Biochemist: Which surface of the target, a DUF1857-domain-containing protein from Diaporthales, does this 86-residue minibinder cover?

Target: MPPANYVAYTAPINPPSAEPKLSQSQIWALLGRKIRRAEDFVGGAILNTEVISEAKDARGRPVTTRVVTFARDNRRVEEVVTTFYPVKVEFQQPNGSHIANIVSRGPEDELYLTYTFEWVHPGLDDGALAETRVAEESMAQHSVDSTIAAMRAMVADGKWEEAA

Starting binder: MTRERKIELSKKLLEAVEKVIEAHEKGELTDNILAVLDAYMMYFDFGLLGLTIEEEKFENIKNAYDLEHAKKAKEVLEELIKELES

This is the structural model for those sequences.
Amino acid sequence: MPPANYVAYTAPINPPSAEPKLSQSQIWALLGRKIRRAEDFVGGAILNTEVISEAKDARGRPVTTRVVTFARDNRRVEEVVTTFYPVKVEFQQPNGSHIANIVSRGPEDELYLTYTFEWVHPGLDDGALAETRVAEESMAQHSVDSTIAAMRAMVADGKWEEAA
Amino acid sequence: MTRERKIELSKKLLEAVEKVIEAHEKGELTDNILAVLDAYMMYFDFGLLGLTIEEEKFENIKNAYDLEHAKKAKEVLEELIKELES
């Protein structure tokens, strides 16, 4: 069983001062854009997203295979992305790492975005695993917050329906 | 991201770079040390700190896996932290 870190973070999509308010359909459309063009959401850390294939799994769920190129070292990471309309996107990496993006509702019907991460680290000892987890917890928070900010900016600029 | 958080994450990256320098010089560089560096480096890869850095200085940080770049990255990060704290 390879060592791994498990982290998650949740933030409200529409806190009281948020303007414009984001609807679930807008969020879902923009998550679809993020699957195909991750570079639009991450401020230069991703150079390119290449969609290799689009298919459906045995249960009819959309599956996108993509390769993301990161600005550091031009590292290419393949991901198999499965969508669970209208609430969840799952990203599976070849090393066993897994990310989920989840849209959910609280008791007053308010929308939340949750990211969960399983980061597989073959061969790391307990000390290195714990230290990487500290970084990964911070990244989870930032990833959720920056995704929400990017979505709000795109809706404010009227750029959220272009991919549909 | 708050200024305090930018300082904290920059200091963590600096600590990871310092461990890489020390490990190179002792001939004791391990995958554990590199993985910790890589974890904090992703903040720079994603532009998460929102920092404006000259291209050459950014290249030194990005490549801080070998001794020469790590030493230069240490200097760049020390300057950056000083600026953030001022």

Structural biologist: It covers a target helix, from about A128 to H142, and nearby loops around A45, R72 and D125, mainly using its own second helix. All structures and binding effects here are computed predictions, not measurements.

Biochemist: Round 1 combines K12Y, D38W and L48N, or K12->Y, D38->W and L48->N. Binder K12 in helix 1 grazes target E131, D38 in helix 2 pairs with target R72, and loop residue L48 rests on target H142. Which way, if any, does predicted binding move?

Structural biologist: Downward, so the starting design remains the current lead. The variant cannot be placed reliably on the target. Losing the salt bridge may matter, but no mutation can be singled out.

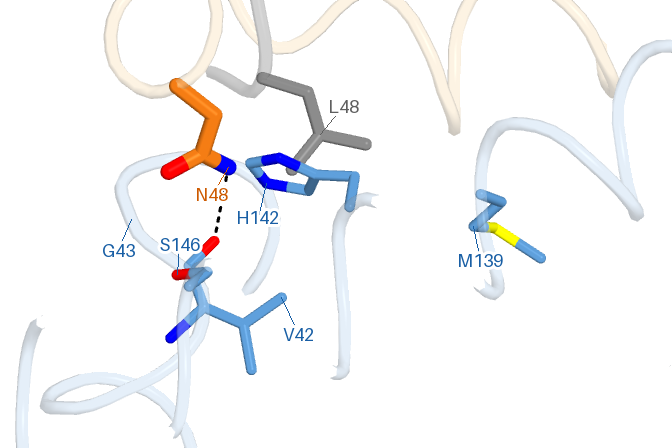
Binder L48->N near target G43, M139 and H142, with the old side chain gray, the new one orange and target residues blue. These views use one predicted model apiece and draw its polar contacts as dashes; the text goes by what most predictions agree on, which may be fewer bonds.

Biochemist: Round 2 is Y43->A in helix 2. The tyrosine lies against target S138 and M139 and hydrogen-bonds to their backbone. Is the variant a weaker or stronger partner?

Structural biologist: Far stronger, by prediction, and it becomes the current lead. The alanine sits against target A135. Binder M42 gains contact with target R72, while binder Y65 loses its hydrogen bond there. Probably the bulky ring keeps the helices from settling together, a cost its hydrogen bonds cannot repay.

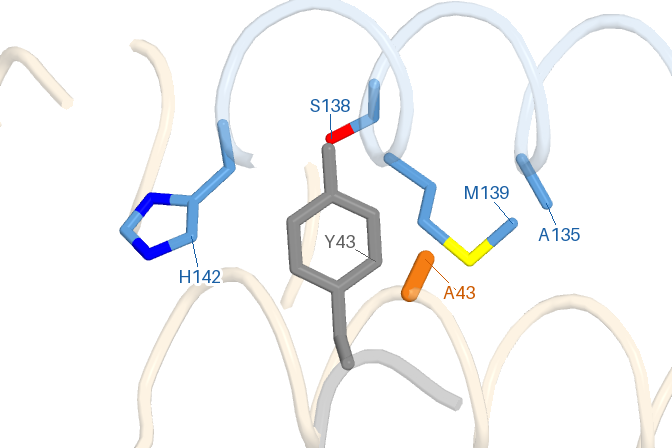
Binder Y43->A near target A135, S138, M139 and H142.

Biochemist: Round 3 is R5->E in helix 1, where the arginine just brushes target Q141. Does binding survive intact?

Structural biologist: Yes, it is predicted to be about the same, and the current lead stays. The glutamate hydrogen-bonds to target Q141, but a bond at the rim may be worth little more than the bonds to water it replaces.

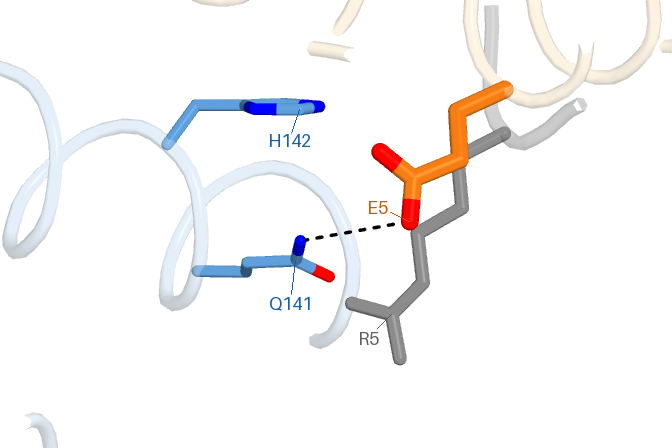
Binder R5->E near target Q141 and H142.

Biochemist: Round 4 is G47->N, at the end of helix 2, where the glycine scarcely reaches target H142. Suppose I claim this binds better. Do you agree?

Structural biologist: I disagree; it is predicted to bind worse and is dropped. The asparagine hydrogen-bonds to target S138, and both it and binder F46 meet target H142. Those gains don't explain the result. Perhaps the helix end needs glycine's backbone freedom.

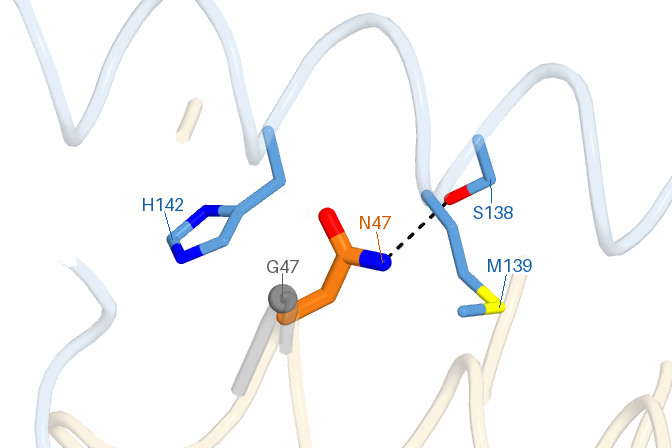
Binder G47->N near target S138, M139 and H142.

Biochemist: Round 5 is I61->Y in helix 3, where the isoleucine skims target R72. Is that likely to make the binder stickier?

Structural biologist: No, predicted binding hardly changes, and the mutation is left out. The tyrosine leans on target R72 and hydrogen-bonds to it. That arginine already has binder partners, so another may add little.

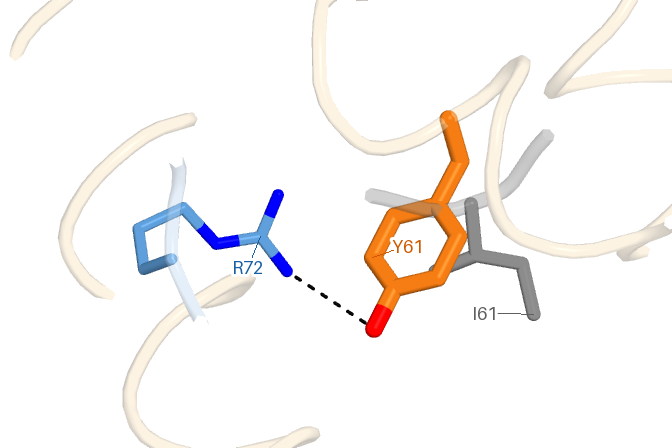
Binder I61->Y beside target R72.

Biochemist: Round 6 pairs M41->V with F58->Y. Binder M41 in helix 2 touches target R72, while F58 in helix 3 has no lasting contact. How would the interaction change?

Structural biologist: It is predicted to strengthen, and both mutations join the current lead. The valine still touches target R72, and the tyrosine grazes target G44, A45 and A71. Binder A43 shifts from target A135 to M139, binder K12 reaches target V134, and binder N32 trades a hydrogen bond to target D125 for contact with L124. The binder may seat itself better, but neither mutation can take the credit alone.

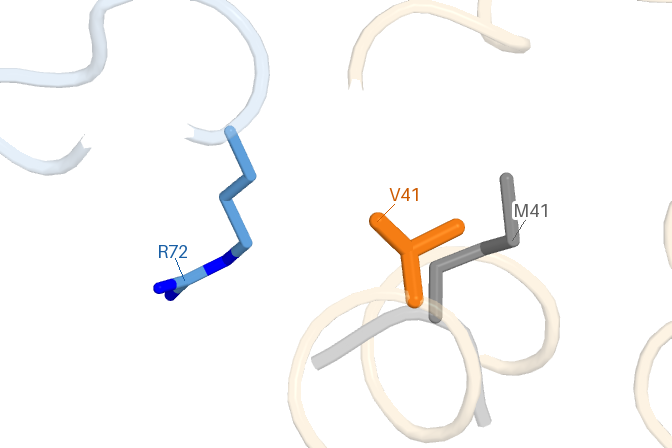
Binder M41->V beside target R72.

Biochemist: Round 7 brings Y40->L and M42->D in helix 2, and N63->R in helix 3. Binder Y40 touches target A135 and bonds to the E131 backbone, M42 lies along target R72, and N63 bonds to the backbone of target D73. In what direction, if any, does binding go?

Structural biologist: Sharply downward in the prediction, so none is kept. The leucine retains target A135, the aspartate forms a salt bridge with target R72, and the new arginine finds no stable partner. The backbone bonds vanish, as does a salt bridge from binder D38 to target R75. Partly burying a charge in place of methionine may be costly, though that mutation isn't tested alone.

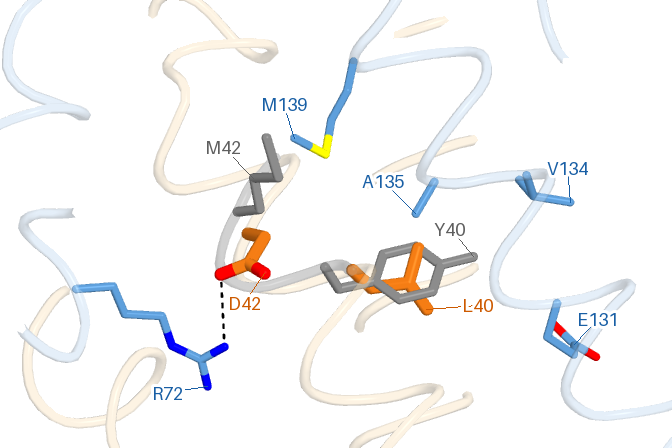
Binder M42->D and Y40->L near target R72, E131, A135 and M139.

Biochemist: Round 8 is K19->E with Y58->H. Binder K19 in helix 1 has no consistent contact, and Y58 grazes target G44, A45 and A71. Is this a weaker or stronger partner?

Structural biologist: Apparently neither, as modelled, so the current lead stands. The glutamate stays unengaged, and the histidine brushes target G44 and A71. Both positions seem too peripheral here to matter much.

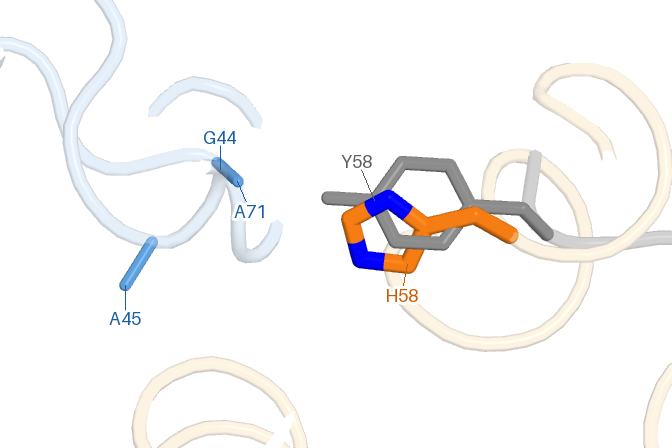
Binder Y58->H near target G44, A45 and A71.

Biochemist: Round 9 combines R5->E, Y40->F and L48->G. Binder R5 now hydrogen-bonds to target S138, Y40 meets target A135 and the E131 backbone, and L48 covers target S138, M139 and H142. Does binding come through intact?

Structural biologist: Yes, and it is predicted to improve, so all three enter the current lead. The phenylalanine lies over target V134 and A135, while the glutamate only skims target Q141 and the glycine target G43. Binder K19 gains a salt bridge to target E131, binder M1 reaches target H142, and binder N32 regains its bond to target D125. A plain ring plausibly suits that nonpolar patch, but the contributions can't be separated; R5->E alone is neutral in an earlier background.

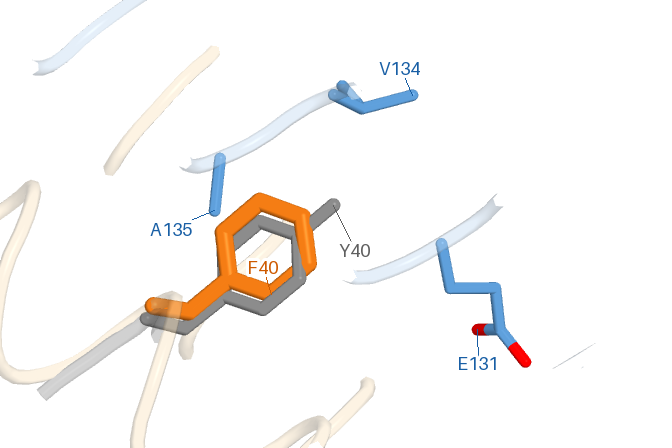
Binder Y40->F near target E131, V134 and A135.

Biochemist: Round 10 is F46->Y in helix 2. The phenylalanine nestles among target V42, A45, I46, F70 and M139. Say I claim the variant binds better. Agree or disagree?

Structural biologist: Disagree; computed binding is about equal, and phenylalanine stays. The tyrosine keeps most of those neighbors, exchanging target I46 for S143. The pocket seems to tolerate a hydroxyl without rewarding it.

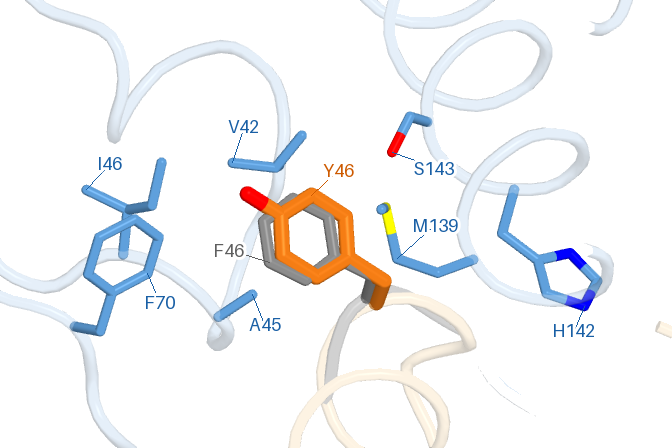
Binder F46->Y among target V42, A45, I46, F70, M139 and S143.

Biochemist: Round 11 pairs A43->Q with K62->Y. Binder A43 sits against target A135, and K62 in helix 3 touches target A71 and bonds backbone to backbone with D73. Is the binder likely to be stickier?

Structural biologist: No, it is predicted to be far less sticky, and both are dropped. The glutamine hydrogen-bonds to target S138 and H142 and presses on M139. The tyrosine touches target A71 and R72, with the backbone bond moving to R72. Binder M42 loses target W119 and M139 but gains F70. I suspect bulk at position 43 again props the helices apart, although K62->Y may contribute.

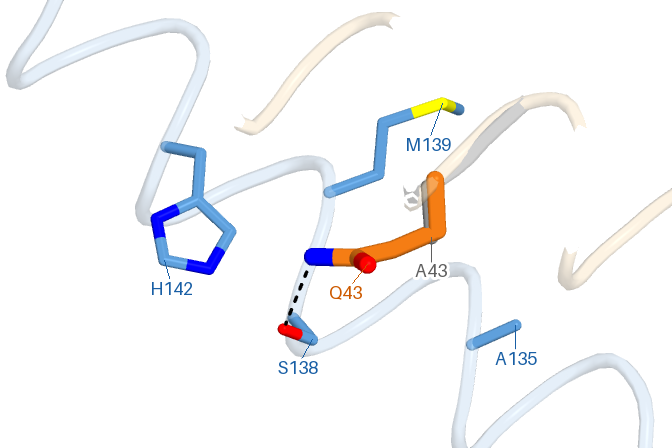
Binder A43->Q near target A135, S138, M139 and H142.

Biochemist: Round 12 is N32->E, F40->W and K62->Y. Binder N32, early in helix 2, hydrogen-bonds to target D125 and touches A128. Binder F40 covers target V134 and A135, and K62 meets target A71 and D73. How would these change the interaction?

Structural biologist: They are expected to weaken it, so the current lead holds. The glutamate loses the hydrogen bonds and puts its negative charge beside target D125. The tryptophan keeps the same neighbors, and the tyrosine makes only a backbone bond to target R72. Charge repulsion is a plausible cause, but it isn't isolated.

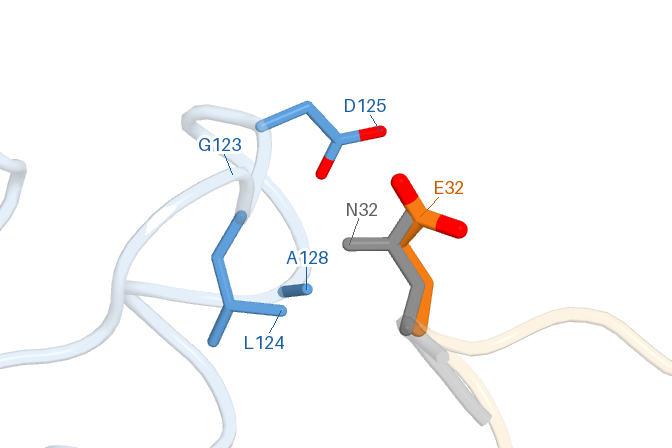
Binder N32->E near target L124, D125 and A128.

Biochemist: Round 13 is D45->P, L51->A and Y65->L. Binder D45 in helix 2 touches target A45. In the binder's loops, L51 touches target G43, and Y65 rests on target D73 and bonds to R75. Which way, if any, does binding move?

Structural biologist: Downward, by prediction, and none carries forward. The proline keeps target A45, the alanine loses contact, and the leucine moves to target R72. Binder M42 again leaves target W119 and M139. Proline may distort the helix, and the lost loop contacts could add to the cost.

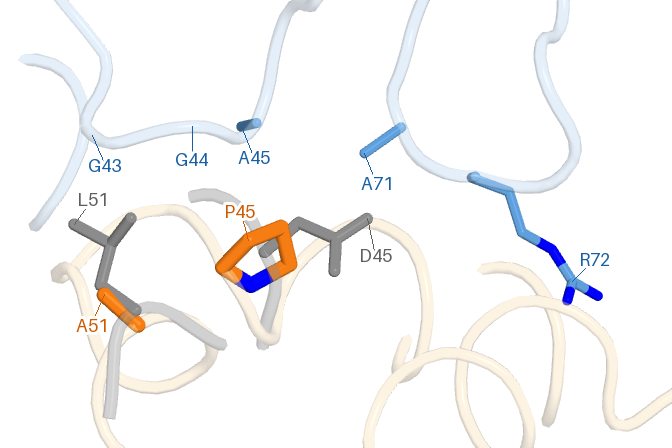
Binder D45->P and L51->A near target G43, G44, A45 and R72.

Biochemist: Round 14 is F46->M, replacing the ring among target V42, A45, I46, F70 and M139. Weaker partner or stronger?

Structural biologist: Neither, the prediction suggests, so the current lead is unchanged. The methionine keeps target V42, A45 and M139 and adds S143, giving up I46 and F70. A large hydrophobic side chain apparently suffices, aromatic or not.

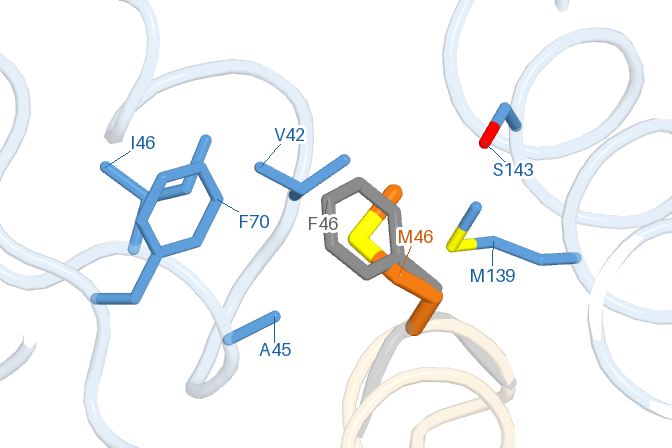
Binder F46->M among target V42, A45, I46, F70, M139 and S143.

Biochemist: Round 15 combines E5->D, K19->D and N32->L. Binder E5 grazes target Q141, K19 pairs with target E131, and N32 bonds to target D125 and touches A128. Is this likely to be stickier?

Structural biologist: No, it is modelled as less sticky and is set aside. Binder D5 hydrogen-bonds to target Q141, but D19 faces the like charge of target E131. The leucine touches target L124 and D125 without the hydrogen bonds. The repulsion, the lost bonds or both may be responsible.

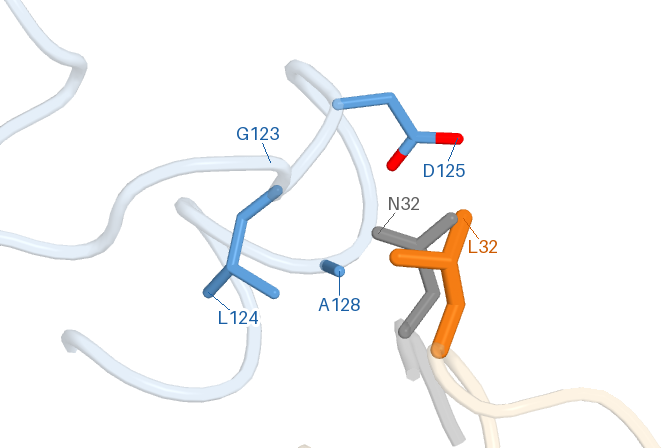
Binder N32->L near target L124, D125 and A128.

Biochemist: Which design ranks best overall?

Structural biologist: The one from round 9, carrying R5->E, Y40->F, M41->V, Y43->A, L48->G and F58->Y. It is predicted to bind far better than the start, with a confidently modelled interface.

Its sequence: MTREEKIELSKKLLEAVEKVIEAHEKGELTDNILAVLDAFVMAFDFGGLGLTIEEEKYENIKNAYDLEHAKKAKEVLEELIKELES

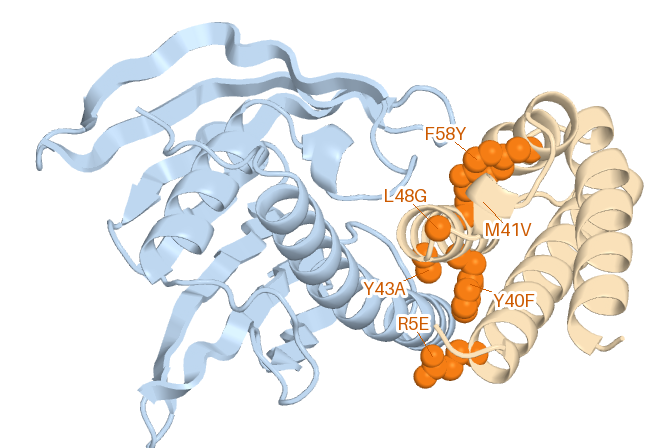
The whole final complex, with the target pale blue, the binder pale orange and side chains that differ from the start as orange spheres.

Biochemist: So what does this target want from a binder?

Structural biologist: The predictions favor a close-fitting, largely nonpolar face on helix 2. The clearest preference is for a small side chain, alanine, at binder position 43. Around it, the best design sets F40 over target V134 and A135, M42 against target R72, W119 and M139, and F46 in the pocket by target F70, where tyrosine or methionine does about as well.

At the edges they favor matched polar partners: binder N32 with target D125, binder K19 with target E131, binder D38 with target R72 and R75, and binder K62 and Y65 along the target loop around D73.

They disfavor bulk at binder position 43 and asparagine in place of G47. Less certainly, since those mutations come in groups, they disfavor acidic residues at 32 and 42, proline at 45 and tyrosine at 62. Here, an extra hydrogen bond seems to count for less than a snug fit.